The starting design is a 91-residue helical minibinder modelled against dUTP diphosphatase from Faecalibaculum rodentium.

Target sequence: MILDKEEFTSKWSHMLDVQENLDKQIRQEYGITYTDMYNRNYYSYALMYLLGELSHELKAYWPWHEKTVEPVDMMKVKDKFIDCLQIILSWQNATWERVVETNYGLYQPVIKAWNAYRRDESTTVPMAARYVNGIPKWCGFSYVEPPVGAIIRLMNGLGFNIEEVYNAYVTKNRINHERQDNGY

Starting design: SRAEETLRRLLEEYSVLSVTEAIREAVSKLSKDELLELFLIAYDERFSSGDKDRREIAKDVAKGAHRRLQVKYGPDAIPQEVLDIVRARRQ

A model of the two together, with the target as the first chain:
């Protein structure tokens, strides 16, 4: 089911706010700013690592090995997708400080997310794995903007709708607030 | 103005970690002109305040107003003269 534009943008905007609060706690505890994270290319490196974990859960790394292993566990896939989403959301929030002087800035990430979502392109799990393989090309160039459209195409290709992604994200972010984070 | 009252209340009644939801509620009630004023005065407060927590809250208010303007009124919601002011403050 495709949500209307207002519901999609409201949920996406709320996830950005939730991520900002987590990031505020990290900044206060460690003194690391969005500018520091951006200058280190942390977002693209972290996303590349997490896409590897997602690819592992999709069994996308060695086709003939996949024929002898257990079926794809879509709950684990969703969990790793949420990890990738957390990086994208933090990256979007960090981008605002670099583009605030333009109309291009904050609005573009929200509209990109909406435009990608409304396309409603479904695919099989093997085809969705191809989207995962495409995203690292983007990350390797240290772009100003996160690959929001690519992550939304991956979401749709995996068969996740925005409501279940939103709920899983909020749930997982609440757990992360209550635990010491050691690399996820 | 309503924008000035909104900024004052958000700065005075909330902490850095508690203010985000209040910003969402506050900006949803403001007109386009009020959002533009809020964006500018919050952005100015970000650079003029000596208090670290006030600067952080002001930044978040500016971000919230900016986001609301663009989501509600589209890609050209912020006049070039406003963007020029923001650019000048960054230098």
């Amino acid at each position: 089911m495709i949500l209307d534009k207002e519901e999609f943008t409201s949920k996406w905007s709320h996830m950005l706010d939730v991520q900002e609060n987590l990031d505020k706690q990290i900044r206060q505890e460690y003194g690391i700013t969005y500018t520091d994270m951006y200058n280190r290319n942390y977002y693209s490196y972290a996303l590349m690592y997490l896409l590897g974990e997602l690819s592992h859960e999709l069994k996308a790394y060695w086709p003939w090995h996949e024929k002898t292993v257990e079926p794809v566990d879509m709950m684990k896939v969703k969990d790793k997708f949420i990890d990738c989403l957390q990086i994208i959301l933090s990256w979007q929030n960090a981008t605002w400080e670099r583009v605030v002087e333009t109309n291009y800035g904050l609005y573009q990430p929200v509209i990109k997310a909406w435009n990608a979502y409304r396309r409603d392109e479904s695919t099989t799990v093997p085809m969705a794995a191809r989207y995962v393989n495409g995203i690292p090309k983007w990350c390797g160039f240290s772009y100003v903007e996160p690959p929001v459209g690519a992550i939304i195409r991956l979401m749709n290709g995996l068969g996740f709708n925005i409501e279940e992604v939103y709920n899983a994200y909020v749930t997982k972010n609440r757990i992360n607030h209550e635990r010491q984070d050691n690399g996820y | 103005s309503r924008a000035e009252e909104t900024l004052r209340r958000l700065l005075e009644e909330y902490s850095v970690l508690s203010v985000t939801e209040a910003i969402r509620e506050a900006v949803s009630k403001l007109s386009k002109d009020e959002l533009l004023e809020l964006f500018l005065i919050a952005y100015d407060e970000r650079f003029s305040s000596g208090d670290k927590d006030r600067r952080e809250i002001a930044k978040d208010v500016a971000k919230g107003a900016h986001r609301r303007l663009q989501v509600k009124y589209g890609p050209d919601a912020i006049p070039q003269e406003v963007l020029d002011i923001v650019r000048a403050r960054r230098q």

The binder's helix 2 lies along a polar target helix carrying Asp17 and Lys24. Helix 4 crosses the middle of the site, from target Glu20 past Trp96 to the loop around Leu106, while helices 3 and 5 meet target Val100. All structures and binding outcomes here are computer predictions, and none has been measured. Replacements always refer to the binder, and target residues are identified as such.

## Step 1: Gln70Glu + Arg90Asn

Gln70, in helix 4, touches target Tyr107 and hydrogen-bonds to the Asn103 backbone. Arg90, in helix 5, bonds to the backbone of target Glu97 and touches Val100. The pair is predicted to be beneficial and is kept. Glu70 now bonds to the backbone of target Val110 and Ile111, and Asn90 to that of Val100. A carboxylate suits exposed backbone NH groups near the start of a helix, a plausible reason for the gain, though either replacement could contribute.

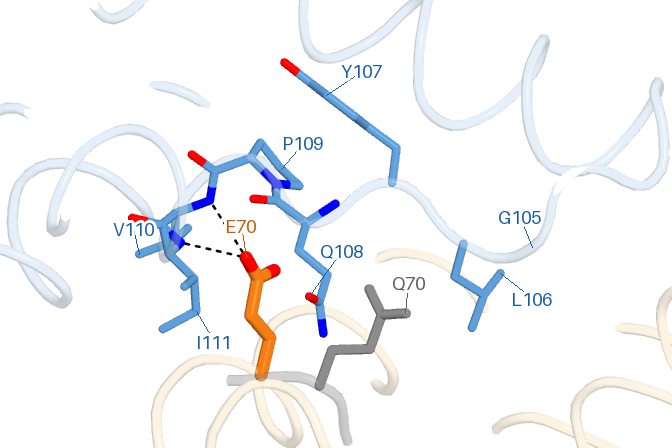
Gln70Glu beside target Gln108, Val110 and Ile111, with the old side chain gray, the new one orange and target residues blue. Throughout, dashed lines are the polar contacts of just the one model drawn; some don't hold up in repeat predictions, and the text doesn't count them.

## Step 2: Tyr43Arg + Asp60Glu

Tyr43, in helix 3, rests against target Val100. Asp60, in helix 4, forms a salt bridge with target Lys24 close to Glu20. The variant scores far below the best design so far and is dropped. It has no reliable placement on the target, so the cause is unclear: losing the aromatic ring or lengthening the acid could each matter.

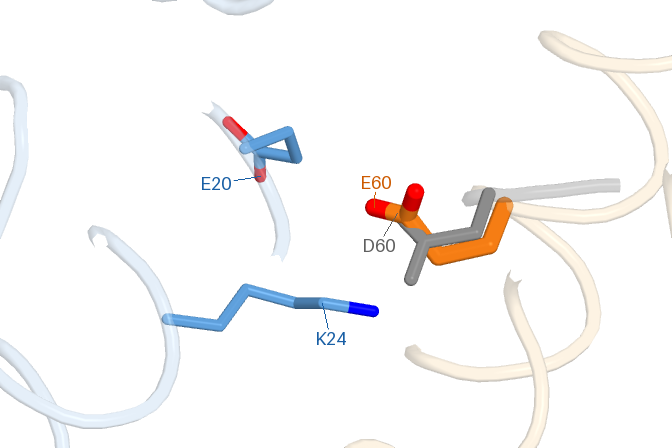
Asp60Glu with target Glu20 and Lys24.

## Step 3: Val16Ala + Glu70Gln

Val16, in helix 2, touches target Lys24 and bonds to it through its own backbone, while Glu70 holds the target backbone at Val110 and Ile111. These replacements are predicted to be very harmful and are discarded. Again the model cannot place the binder with confidence. Glutamine lacks the charge thought to suit that backbone, but the smaller alanine may share the blame.

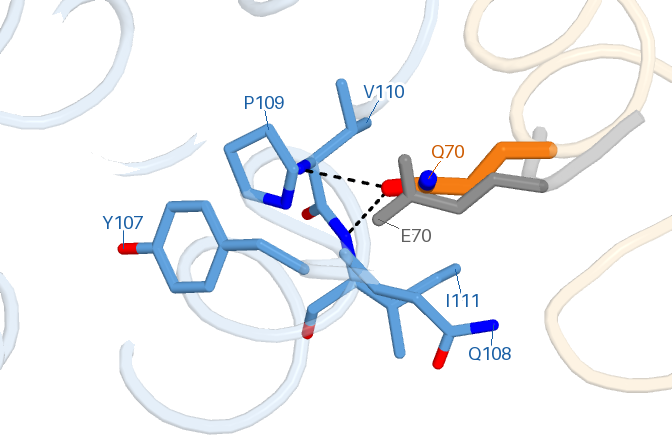
Glu70Gln beside target residues Tyr107 to Ile111.

## Step 4: Phe47Lys + Ile78Val

Phe47, in helix 3, has no lasting contact with the target, and the loop residue Ile78 now touches target Leu106. The result is a better predicted binder, and both replacements carry forward. Lys47 also stays clear of the target, Val78 keeps the Leu106 contact, and binder Phe39 gains one with target Trp96. These small differences do not readily explain the improvement.

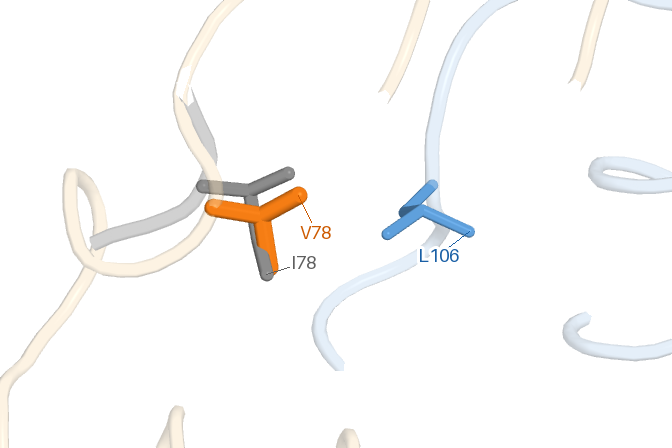
Ile78Val next to target Leu106.

## Step 5: Glu13Phe + Arg67Leu

Glu13, in helix 1, only grazes target Tyr184. Arg67, in helix 4, forms a salt bridge with target Asp17, bonds to Asn93 and touches Ser13, Leu16 and Val110. The change is predicted to be neutral and is not adopted. Phe13 makes no stable contact, and Leu67 meets target Pro109, while binder Lys63 bonds to Asn93 in a new way. These contacts may offset the loss of arginine's polar network.

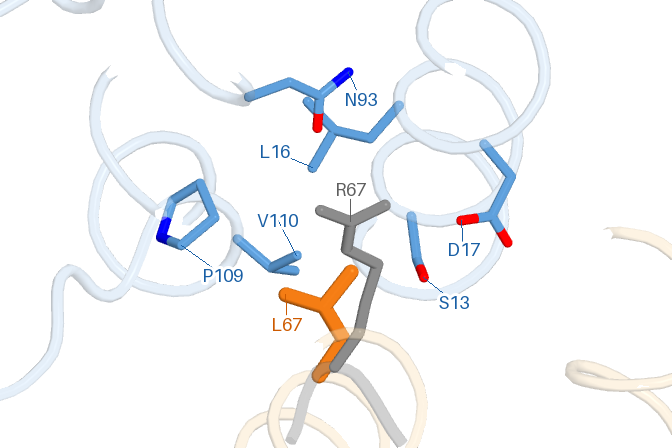
Arg67Leu among target Leu16, Asp17, Asn93, Pro109 and Val110.

## Step 6: Ser18Trp + Phe39Gly

Ser18, in helix 2, has no regular target partner, whereas Phe39, in helix 3, lies against target Trp96 and Leu106. The pair is predicted to be strongly deleterious and is rejected. Trp18 reaches target Asp181 and Tyr184, but Gly39 touches nothing consistently. Glycine removes a hydrophobic contact and tends to destabilize helices, making it the likelier culprit, although the bulky tryptophan is not cleared.

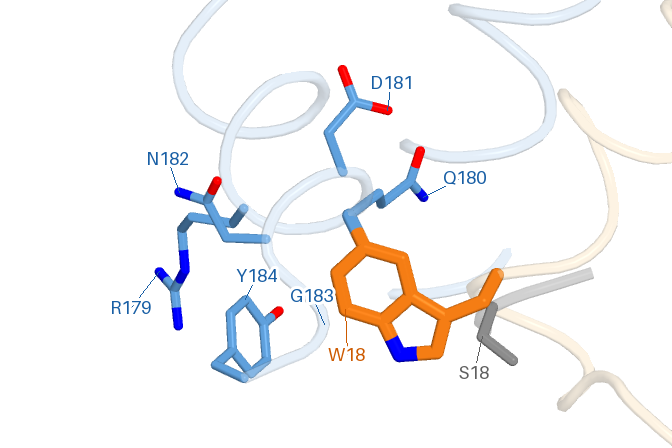
Ser18Trp near target Asp181 and Tyr184.

## Step 7: Thr20Tyr + Pro75Thr

Thr20, in helix 2, touches target Asp17 and hydrogen-bonds to Lys24. Pro75, in the loop, touches target Ile111 and makes a backbone bond to Gln108. This is a much poorer predicted binder, and it is set aside. Tyr20 trades threonine's partners for target Asn21, and Thr75 only brushes its neighbours. The loss probably reflects weakened anchoring at both ends of the site.

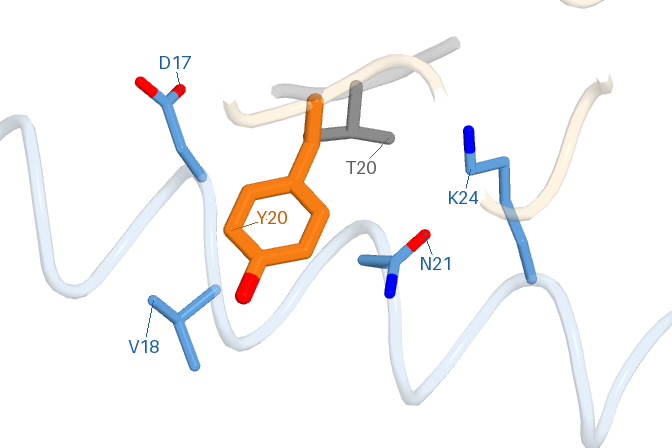
Thr20Tyr with target Asp17, Asn21 and Lys24.

## Step 8: Lys59Leu + Pro75Glu

Lys59, in helix 4, forms a salt bridge with target Glu97 but sits near the positive Arg27. Pro75 still meets target Gln108 and Ile111. The replacements are predicted to be helpful and join the best design so far. Leu59 lies against target Trp96 and Glu97, Glu75 preserves proline's contacts, and binder Tyr43 and Asn90 reach target Glu101. Relieving repulsion while covering the tryptophan may outweigh the lost salt bridge, though leucine is not tested alone.

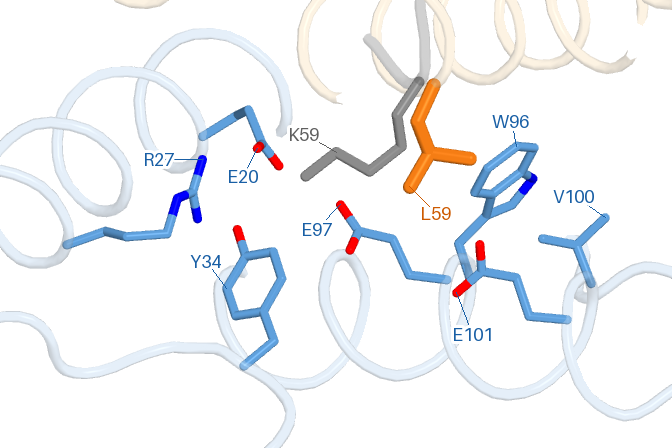
Lys59Leu among target Arg27, Trp96 and Glu97.

## Step 9: Ala62Met + Val71Ser

Both positions are in helix 4, where Ala62 just reaches target Trp96 and Val71 touches Thr9. The variant scores far below the best design so far and is not kept. Met62 contacts target Trp96 and Ser71 adds a backbone bond to Thr9, but binder Tyr43 loses target Val100 and Glu101. The larger methionine may wedge the surfaces apart, or serine may be a poor substitute for nonpolar valine.

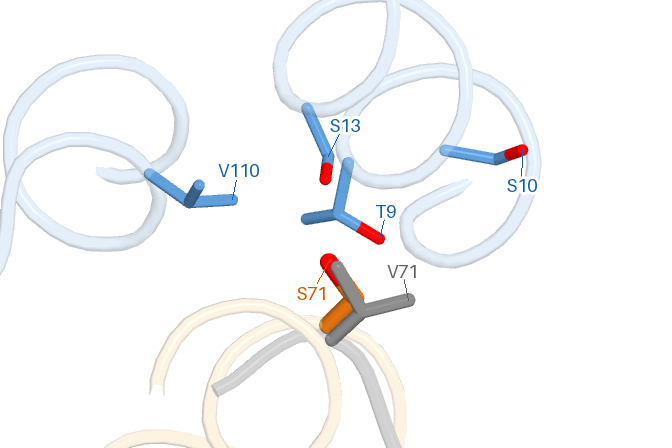
Val71Ser beside target Thr9, Ser10, Ser13 and Val110.

## Step 10: Val71His + Leu83Thr

Val71 sits against target Thr9, and Leu83, in helix 5, against target Leu106. The change is predicted to be harmful and is dropped. His71 bonds to target Glu6 and touches Thr9 and Ser10, while Thr83 leaves Leu106 for Gly105. An extra hydrogen bond apparently does not repay making two hydrophobic positions more polar.

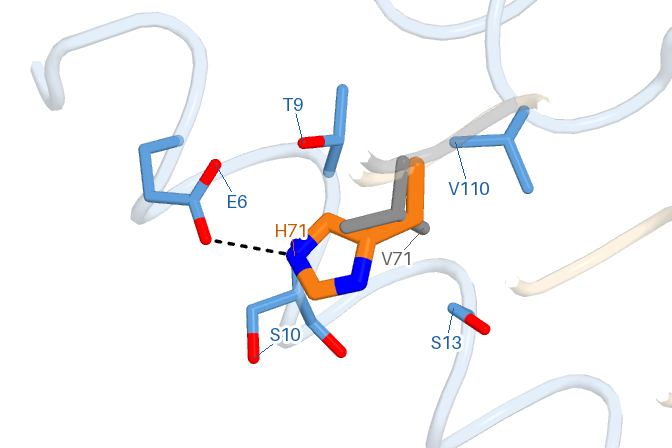
Val71His with target Glu6, Thr9 and Ser10.

## Step 11: Lys63Val + Leu83Met

Lys63, in helix 4, lies along target Trp96 and forms salt bridges with Glu20 and Glu97. Leu83 touches target Leu106. The result is a poorer predicted binder and is discarded. Val63 retains only the Trp96 contact, while Met83 keeps Leu106 and adds Gly105. Losing the positive charge between the target's acids is the likelier cause, even though binder Arg46 picks up Glu97.

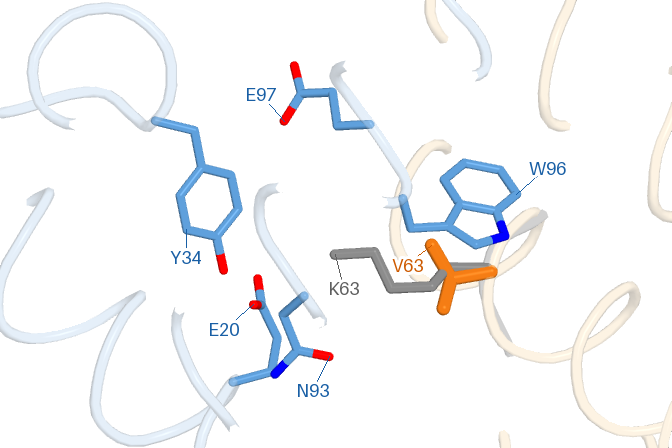
Lys63Val among target Glu20, Trp96 and Glu97.

## Step 12: Leu17Pro + Val78Ala

Leu17, in helix 2, contacts target Lys24, Gln25 and Gln28, and Val78 contacts target Leu106. Together the replacements are predicted to be highly deleterious, and neither is kept. Pro17 merely skims the target, Ala78 loses Leu106, and the backbone bonds from binder Val16 and Glu75 disappear. Proline may distort the helix, while alanine seems too short to reach its partner.

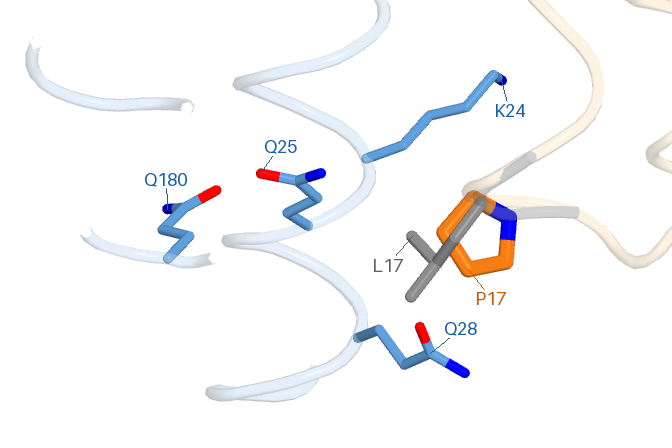
Leu17Pro near target Lys24, Gln25 and Gln28.

## Step 13: Tyr43Glu + Lys63Tyr

Tyr43 rests on target Val100 and Glu101, and Lys63 links target Glu20 and Glu97. This variant scores far below the best design so far and is rejected. No dependable binding arrangement emerges. Adding a negative charge and removing a positive one plausibly makes the binder a poor match for this acidic surface.

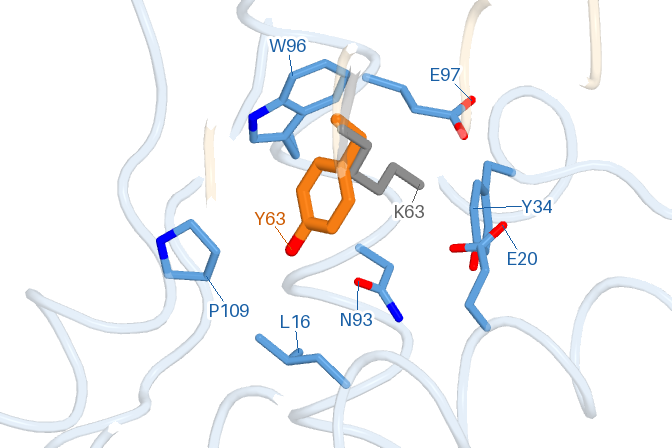
Lys63Tyr, with the variant superimposed on the earlier design's pose, near target Glu20, Trp96 and Glu97.

## Step 14: Glu70Met + Asn90Arg

Glu70 bonds to the backbone of target Val110 and Ile111, and Asn90 to target Asn103 and the Val100 backbone. The pair is predicted to be very harmful and is left behind. Met70 touches target Gln108 and Ile111 without the hydrogen bonds, Arg90 finds no stable partner, and the binder moves, taking Phe39 off target Trp96 and Leu106. The lost polar bonds probably help hold it in register.

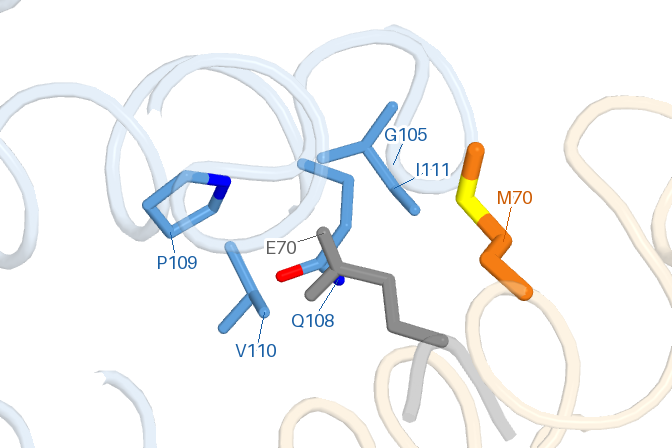
Glu70Met beside target Gln108, Val110 and Ile111.

## Step 15: Glu70Leu + Glu75Leu

Glu70 anchors the target backbone at Val110 and Ile111, while Glu75 touches Ile111 and makes a backbone bond to Gln108. The variant is a far poorer predicted binder and is not adopted. Both leucines touch target Ile111, but the hydrogen bonds vanish and the binder settles in a different position. As with methionine at 70, nonpolar contact seems unable to stand in for them.

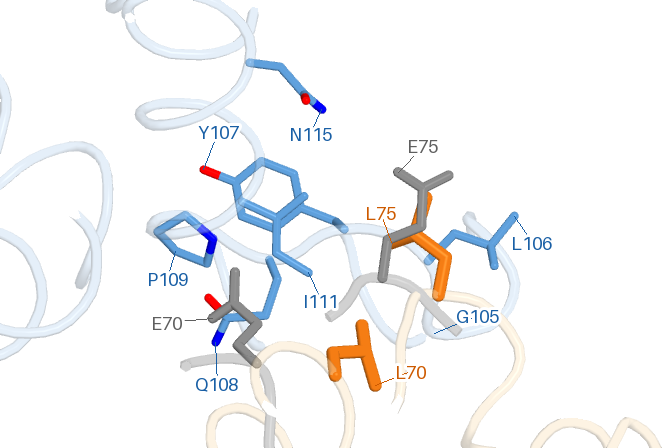
Glu70Leu + Glu75Leu with target Gln108, Pro109 and Ile111.

## What the target wants from a binder

The best design overall comes from step 8 and carries Phe47Lys + Lys59Leu + Gln70Glu + Pro75Glu + Ile78Val + Arg90Asn. It is a far better predicted binder than the start, with a confidently modelled interface.

Final design: SRAEETLRRLLEEYSVLSVTEAIREAVSKLSKDELLELFLIAYDERKSSGDKDRREIALDVAKGAHRRLEVKYGEDAVPQEVLDIVRARNQ

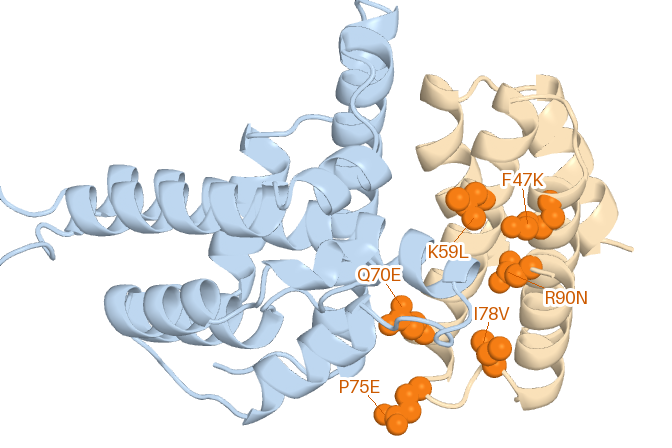
The final complex, with the target pale blue, the binder pale orange and side chains that differ from the start shown as orange spheres.

Because replacements come in pairs, preferences at single positions remain inferences. The predictions favor glutamate at binder position 70, facing the backbone of target Val110 and Ile111, and asparagine at 90, bonding to target Val100 and Asn103. They favor hydrophobic cover for target Trp96 and Leu106 from Phe39, Leu59, Val78 and Leu83, with aromatic Tyr43 over target Val100 and nonpolar Val71 against target Thr9. Position 63 appears to need a long, positive side chain between target Glu20 and Glu97, and Val16, Leu17 and small, polar Thr20 hold the edge around target Lys24. Position 67 seems more tolerant than its many contacts suggest.

The predictions argue against uncharged residues at 70, charged ones at 43, proline at 17, glycine at 39 and added bulk at 20 or 62. In these models, a new contact seldom compensates for disturbing the established hydrogen bonds and hydrophobic patch.